Antibody variants against a BrnT family toxin

How do you bind a surface where acidic, glycine-containing loops sit right beside strands bearing aromatic side chains? That is the problem posed by this site on a BrnT family toxin from Pseudomonadota. Nonpolar groups generally benefit from being covered, while charges and backbone groups need new partners once they lose their water.

The target sequence: MKITSHPAKRQATLDNRGLDLDVDGAEAFAGRTLTLADDRHDYGEPRFQTYGFVRGRLVMVVWTPRGEARHVISMRHCHDKEARKVLPYLA

The starting antibody Fv: VH: QVQLVQSGAEVKKPGASVKVSCKASGYTFTKYSIHWVRQAPGQGLEWMGRIVPKDGETKYAPRLQDRVTMTRDTSTSTVYMELSSLRSEDTAVYYCARNWRMSPAYWGQGTTVTVSS VL: DVVMTQSPLSLPVTLGQPASISCKSSQSFADSVKKRLINWFQQRPGQSPRRLIYEASKRDSGVPDRFSGSGSGTDFTLKISRVEAEDVGVYYCMQHLDWPYTFGQGTRLEIK

Predicted starting complex, target first:
Amino acid sequence: MKITSHPAKRQATLDNRGLDLDVDGAEAFAGRTLTLADDRHDYGEPRFQTYGFVRGRLVMVVWTPRGEARHVISMRHCHDKEARKVLPYLA
Amino acid sequence: QVQLVQSGAEVKKPGASVKVSCKASGYTFTKYSIHWVRQAPGQGLEWMGRIVPKDGETKYAPRLQDRVTMTRDTSTSTVYMELSSLRSEDTAVYYCARNWRMSPAYWGQGTTVTVSS
Amino acid sequence: DVVMTQSPLSLPVTLGQPASISCKSSQSFADSVKKRLINWFQQRPGQSPRRLIYEASKRDSGVPDRFSGSGSGTDFTLKISRVEAEDVGVYYCMQHLDWPYTFGQGTRLEIK
């Protein structure tokens, strides 16, 4: 699976959250996941939210498809309340 | 009800420009992106690009990106598509369409643009 | 660009009989997320396009249940279980996998 991201956003996310959109995105997609359409806003392109694990912690990855690639837009750790709701559905 | 009302038909000479308007109503204008799609006579549909009205961000089909400009006016809930350096092959019906569920769901009535000498 | 290839391009059908329209893509949509990026449109004579199917298989509001969509990978199908006179028009598939977004070349459905 090919991962891409915007370089400035990748660096900012690494600096502010300790998450690498490309490296940690690949890990999040590789294990057990739940993927939902991101209908919160219209971003001008299809967007998805994927829940997965990075170094044993649950993250939520926002991404858009670009042919063979997943273009990762953002990533964050999940709060405990969110994790409890989502964990039963990861497969 | 979601409604997209487009400006009227246009006749242009080669080398000119055309600007088509699309006025949106029945929903929060800044919440949904607008696509532009054209159809030459007897031909299929060609996606031209889209605009996000909230911030004005655009994405254009590479084939047209040197000649197409999309803008919006949030005060009038209107998007515009301008195509420059017109050629006879630009003769088409031009549609605006509002996105919903990741594709153009609500379509305007179409605007015929004829390019002839 | 992702190329969407429709067949047949012309589809004469007897009233009340089934119709089937194929759309093949140059890129795979096998992944359960990617297939959500396929849509079907109807254009009746003299009218704007109307979305019929989104996410490969979901009918839009007001679309009769005789229309159904299916498929995965590179092959997608729109079916009409019993063709009615109002179904005359051109049908297009569309992909949202990659820029630029592209349509199939269209299938003209006519009553013979």

None of these binders has been made or tested, so structures and outcomes alike are computed. Binder residues are marked HC (heavy chain) or LC (light chain), and unmarked residues belong to the target. Numbering runs sequentially along each chain. Each design is built on the best design so far and compared with it.

The first design is LC D31E + LC H96I. LC D31, in CDR-L1, forms a salt bridge with target R70, and LC H96, in CDR-L3, rests against P46. Carrying both mutations, the antibody is predicted to bind more strongly, and it becomes the best design so far. The glutamate has no steady contact in this model, while the isoleucine still meets P46. An aliphatic side chain plausibly suits the proline ring better than histidine does, though the pair cannot be separated here.

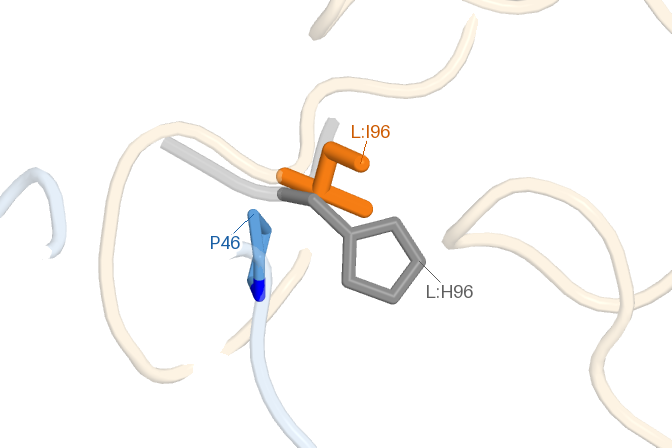
LC H96I beside target P46, with the old side chain gray, the new one orange and the target blue. Here and below, any dashes link polar atoms that lie close in one sampled model; the text goes by what most predictions agree on, which may be fewer bonds.

Next is HC N99W + LC F29W. HC N99, in CDR-H3, hydrogen bonds to target D42, and LC F29, in CDR-L1, has no consistent partner on the target. With these mutations, predicted binding comes out far weaker. HC W99 lies against D42, G44 and E45, while LC W29 stays unengaged. Neighbors pick up contacts, but HC S33 loses its hydrogen bonds to D42, and HC R50 its bond to G44. I suspect the bulky ring disrupts a closely fitted polar network.

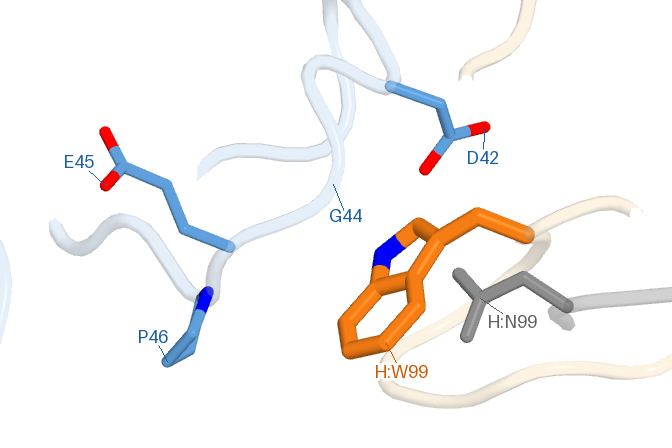
HC N99W with target D42, G44, E45 and P46.

LC D98S changes a CDR-L3 aspartate that lies against target R66 and G67 and hydrogen bonds to the G67 backbone. As for modelled binding, it suffers. Serine only grazes G67, and the neighboring LC L97 loses its backbone bond to that glycine. Aspartate's reach, and perhaps its charge near R66, seem to hold these loops together.

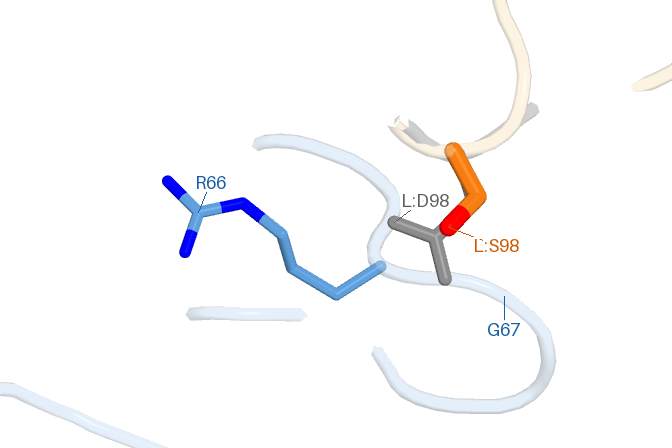
LC D98S with target R66 and G67.

In HC M102E + LC F29D, the CDR-H3 methionine being replaced covers target P46 and F48, while the phenylalanine has no steady contact. The way I read the prediction, this is a loss for binding. HC E102 keeps P46 but gives up F48 and sits close to D39, and LC D29 finds no partner. Repulsion between the glutamate and D39 is a likely contributor.

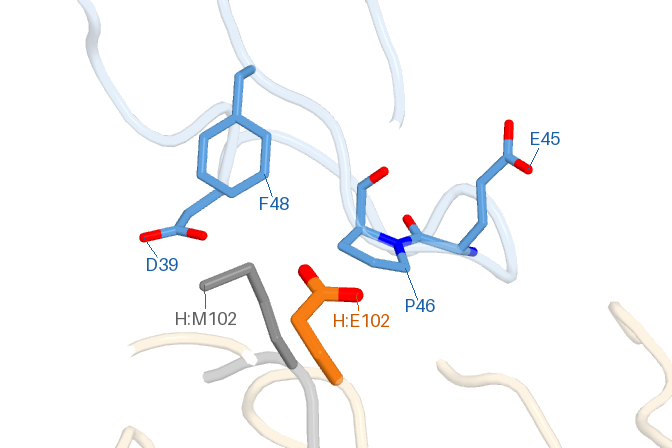
HC M102E with target D39, E45, P46 and F48.

LC L97I + LC D98N alters adjacent residues that both hydrogen bond to the target G67 backbone, with the aspartate also touching R66. The pair makes predicted binding much weaker. LC I97 now leans on P65 and LC N98 on G67, and neither keeps its hydrogen bond. Isoleucine's branching near the backbone, the missing charge, or both may shift the loop out of alignment.

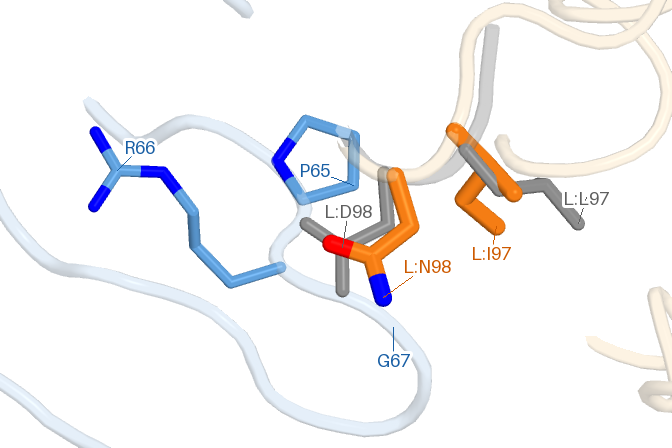
LC L97I + LC D98N with target P65, R66 and G67.

LC S28R + LC F29L falls in CDR-L1, where the serine brushes target E68 and the phenylalanine has no lasting contact. Under these mutations, computed affinity holds about steady, so they are not kept. The arginine still only brushes E68 and the leucine stays unengaged, although LC K34 gains a bond to the E68 backbone. Merely putting a positive charge near an acid apparently buys little here.

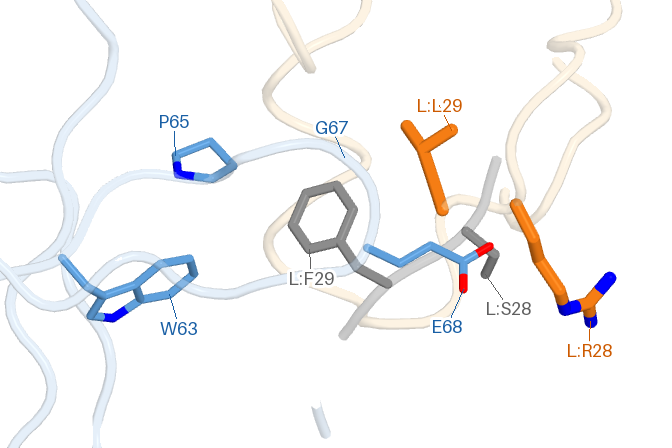
LC S28R + LC F29L with target W63, P65, G67 and E68.

Now take HC S33F + LC D98I. HC S33, in CDR-H1, hydrogen bonds to target D42 through both backbone and side chain, and LC D98 engages R66 and G67. Carrying this pair, the antibody is predicted to be a far weaker binder. No reliable bound arrangement emerges, so there are no new contacts to interpret. Replacing polar anchors on both chains with greasy groups is a plausible cause.

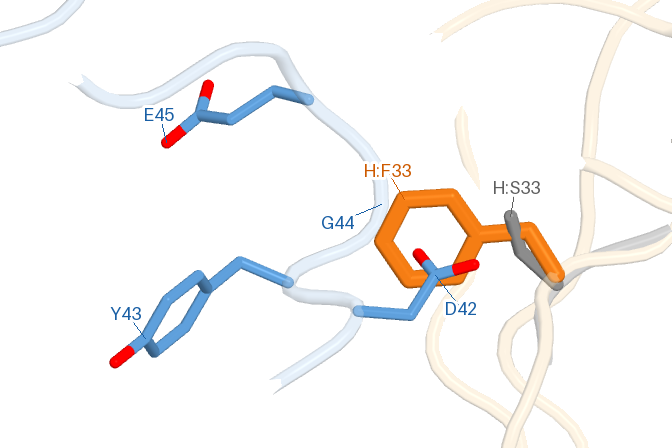
HC S33F, laid onto the earlier design's pose, with target D42, Y43, G44 and E45.

LC V33P replaces a CDR-L1 valine that sits on target T35, F48 and W63. With proline, modelled binding comes out stronger, and the mutation is carried forward. Proline covers the same residues, and LC K34 gains a hydrogen bond to the E68 backbone. Because proline restricts its own backbone, it may hold the loop in a useful shape while still offering a nonpolar face.

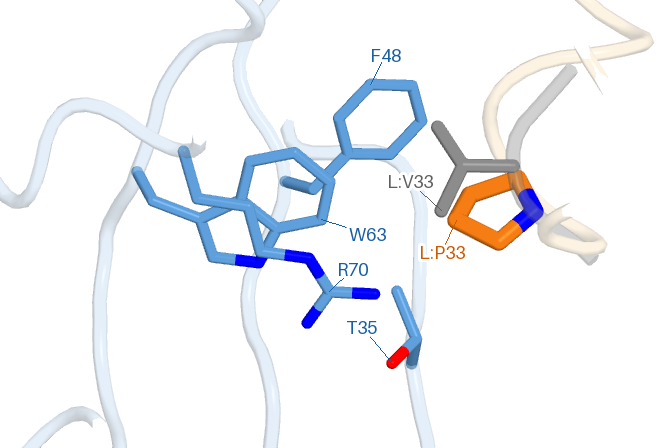
LC V33P with target T35, F48, W63 and R70.

HC R50S + LC P33L changes that proline along with a CDR-H2 arginine that lies against target G44 and bonds to its backbone. On this pairing, predicted binding suffers badly. Leucine retains the proline's contacts, but serine hardly reaches G44. HC K59 gains a salt bridge to E45 while also approaching the like-charged R66. The lost backbone bond and a looser CDR-L1 could each matter.

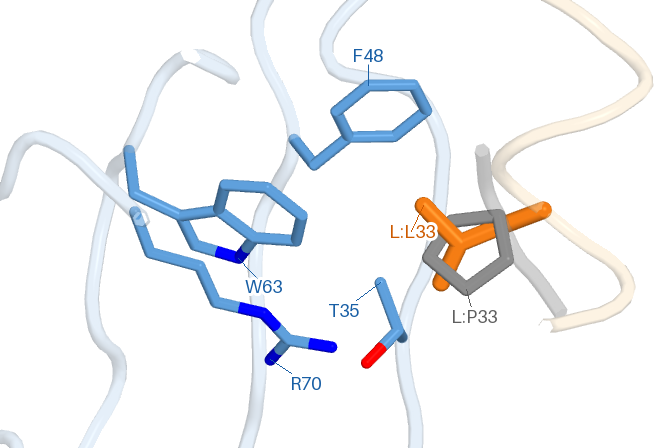
LC P33L with target T35, F48, W63 and R70.

LC Y101A replaces a CDR-L3 tyrosine in light contact with target G44, E45 and P46. As I see the model, this is a large loss for binding. Alanine makes no steady contact, and the LC L97 backbone bond to G67 disappears. The ring probably braces the loop, a role its direct contacts understate.

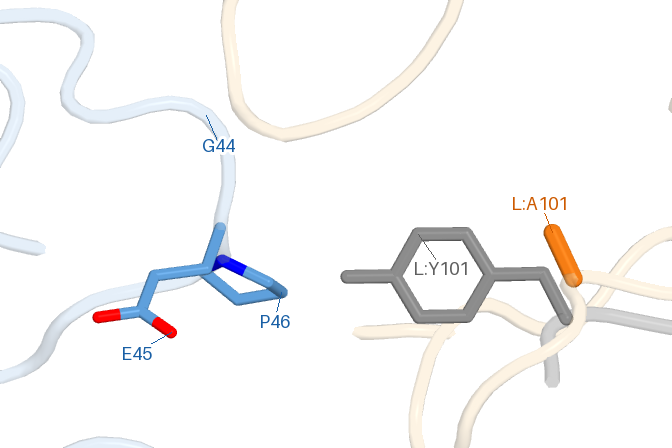
LC Y101A with target G44, E45 and P46.

HC S33R + LC K34T changes the serine bonded to target D42 and a CDR-L1 lysine bonded to the backbone of G67 and E68. Together they make expected binding far weaker. Arginine spreads over D42, Y43 and G44, but its side chain now bonds to the D42 backbone instead of the carboxylate. Threonine touches W63 and lacks the lysine's bonds. The added packing seemingly cannot replace the original polar contacts.

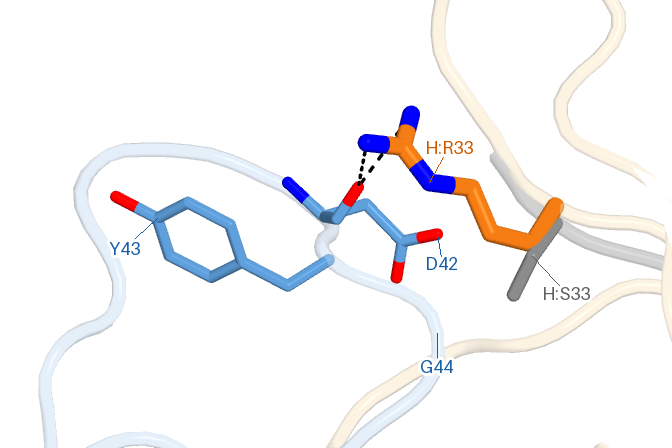
HC S33R with target D42, Y43 and G44.

In HC V52I + HC N99F, the original CDR-H2 valine skims target Y43 and G44, and the asparagine touches and hydrogen bonds to D42. Under this pair, predicted affinity goes down. Isoleucine settles against G44 and HC M102 picks up F48, but phenylalanine scarcely meets D42. Its inability to donate a side-chain hydrogen bond is my preferred explanation.

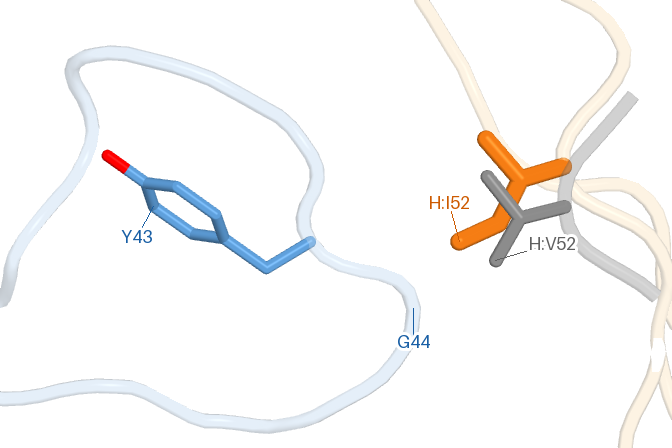
HC V52I with target Y43 and G44.

LC L37I swaps in an isomer of the CDR-L1 leucine that contacts target P46, F48 and P65. Carrying it, the antibody is expected to bind far more weakly. The model gives no trustworthy placement, so contacts cannot explain the result. Perhaps moving the branch point toward the backbone spoils a close fit.

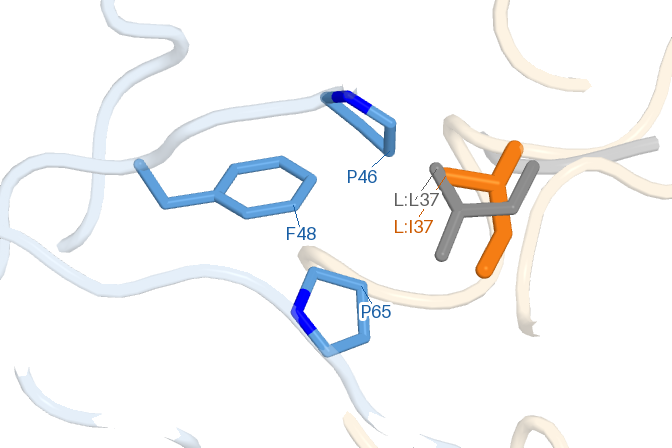
LC L37I with target P46, F48 and P65.

HC E57D + LC E31D shortens two acids. HC E57, in CDR-H2, grazes target Y43, and LC E31 forms a salt bridge with R70 in the model of the best design so far. With both shortened, computed binding comes out stronger, and both mutations are kept. HC D57 has no steady contact, LC D31 maintains the bridge, and LC K34 now rests on W63. The shorter bridge may seat CDR-L1 better, but either mutation could be responsible.

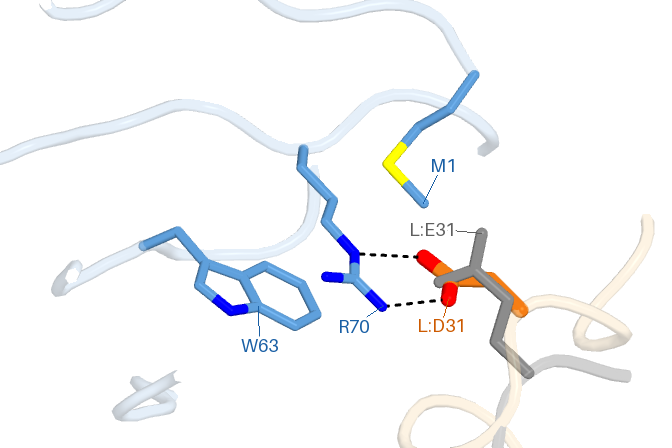
LC E31D with target M1, W63 and R70.

Consider LC K34T + LC D98W. The lysine lies on target W63 and bonds to the backbone of G67, E68 and A69, while the aspartate touches R66 and bonds to G67. Here, modelled binding suffers heavily. Threonine keeps only W63 and tryptophan only R66. The likely cost is that neither still hydrogen bonds to the target loop.

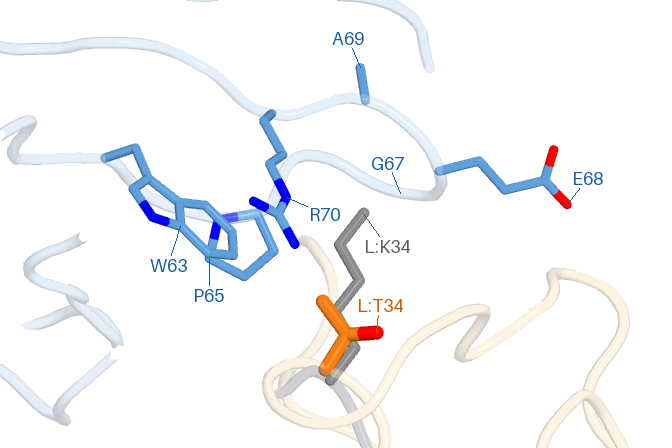
LC K34T with target W63, G67, E68 and A69.

HC K31D + LC K34L changes the same LC lysine, plus a CDR-H1 lysine at the fringe of target D42. To my eye, the prediction is a loss for binding. HC D31 remains marginal, and LC L34 lies against W63 and P65 without the backbone bonds. Leucine can imitate lysine's hydrocarbon stem, so the missing amino group may be what counts.

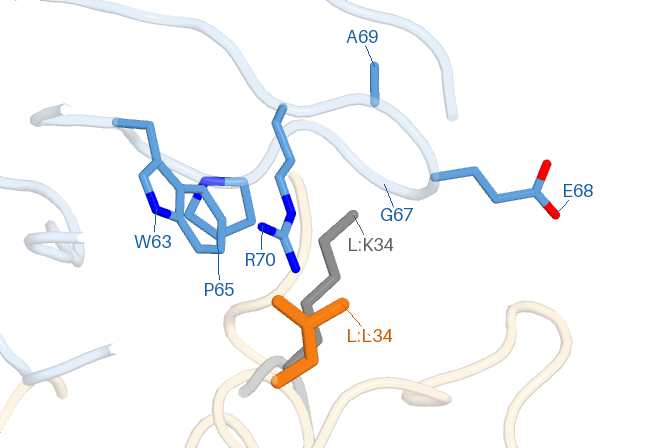
LC K34L with target W63, P65, G67, E68 and A69.

LC R36W replaces a CDR-L1 arginine that just reaches target A37 and F48. The mutation makes predicted binding weaker. Tryptophan sits more fully on both residues, but LC W99 in CDR-L3 loses its contact with R66. Accommodating the ring may nudge the antibody away elsewhere.

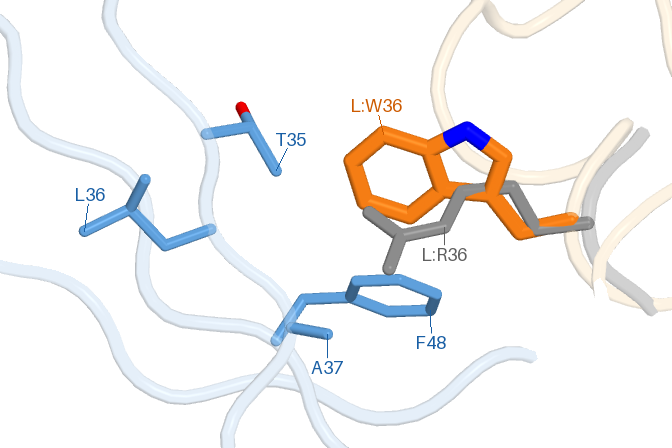
LC R36W with target T35, L36, A37 and F48.

LC D31W + LC W99K changes the aspartate paired with target R70 and the tryptophan lying against R66. Under these mutations, computed affinity drops sharply. LC W31 only skims E68 and R70, and LC K99 only G44 and E45. LC S28 loses its backbone bond to E68, and LC K34 lets go of W63 and A69. Both target arginines lose suitable partners, which probably unsettles the nearby contacts.

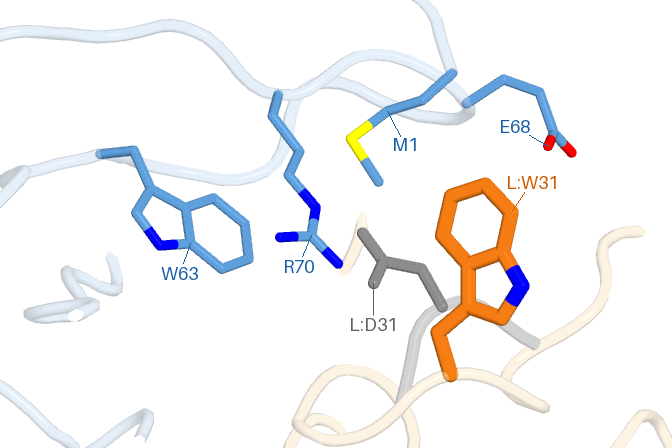
LC D31W with target M1, W63, E68 and R70.

The best design overall is HC E57D + LC V33P + LC H96I relative to the start, with LC position 31 back at aspartate. It is predicted to bind far better than the starting antibody, and its interface is modelled with confidence.

Its sequence: VH: QVQLVQSGAEVKKPGASVKVSCKASGYTFTKYSIHWVRQAPGQGLEWMGRIVPKDGDTKYAPRLQDRVTMTRDTSTSTVYMELSSLRSEDTAVYYCARNWRMSPAYWGQGTTVTVSS VL: DVVMTQSPLSLPVTLGQPASISCKSSQSFADSPKKRLINWFQQRPGQSPRRLIYEASKRDSGVPDRFSGSGSGTDFTLKISRVEAEDVGVYYCMQILDWPYTFGQGTRLEIK

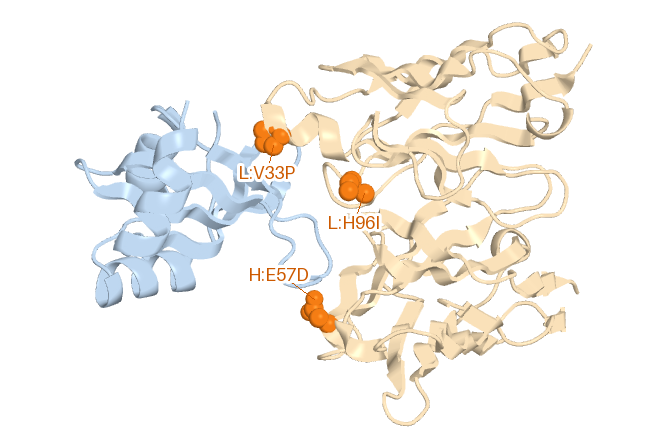
The whole final complex, with the target pale blue, the binder pale orange and side chains that differ from the start as orange spheres.

So what does this target want? On the heavy chain, the predictions favor compact hydrogen bond donors facing target D42, namely HC S33 and HC N99, with HC R50 reaching the G44 backbone. Over the nonpolar surface formed by P46, F48, W63 and P65, they favor modestly sized hydrophobic residues: LC P33, LC L37, LC I96 and HC M102. Shape matters, since even isoleucine does not stand in for LC L37.

Along target R66 to R70, they favor LC K34, LC D98 and the LC L97 backbone as hydrogen bond partners, a short acid at LC 31 for R70, and LC W99 against R66, with LC Y101 apparently supporting the loop. Several of these preferences rest on paired mutations and are less certain for it. The predictions argue against placing an acid near D39, crowding D42 with bulky residues, and trading hydrogen bonds to the target backbone for extra hydrophobic contact.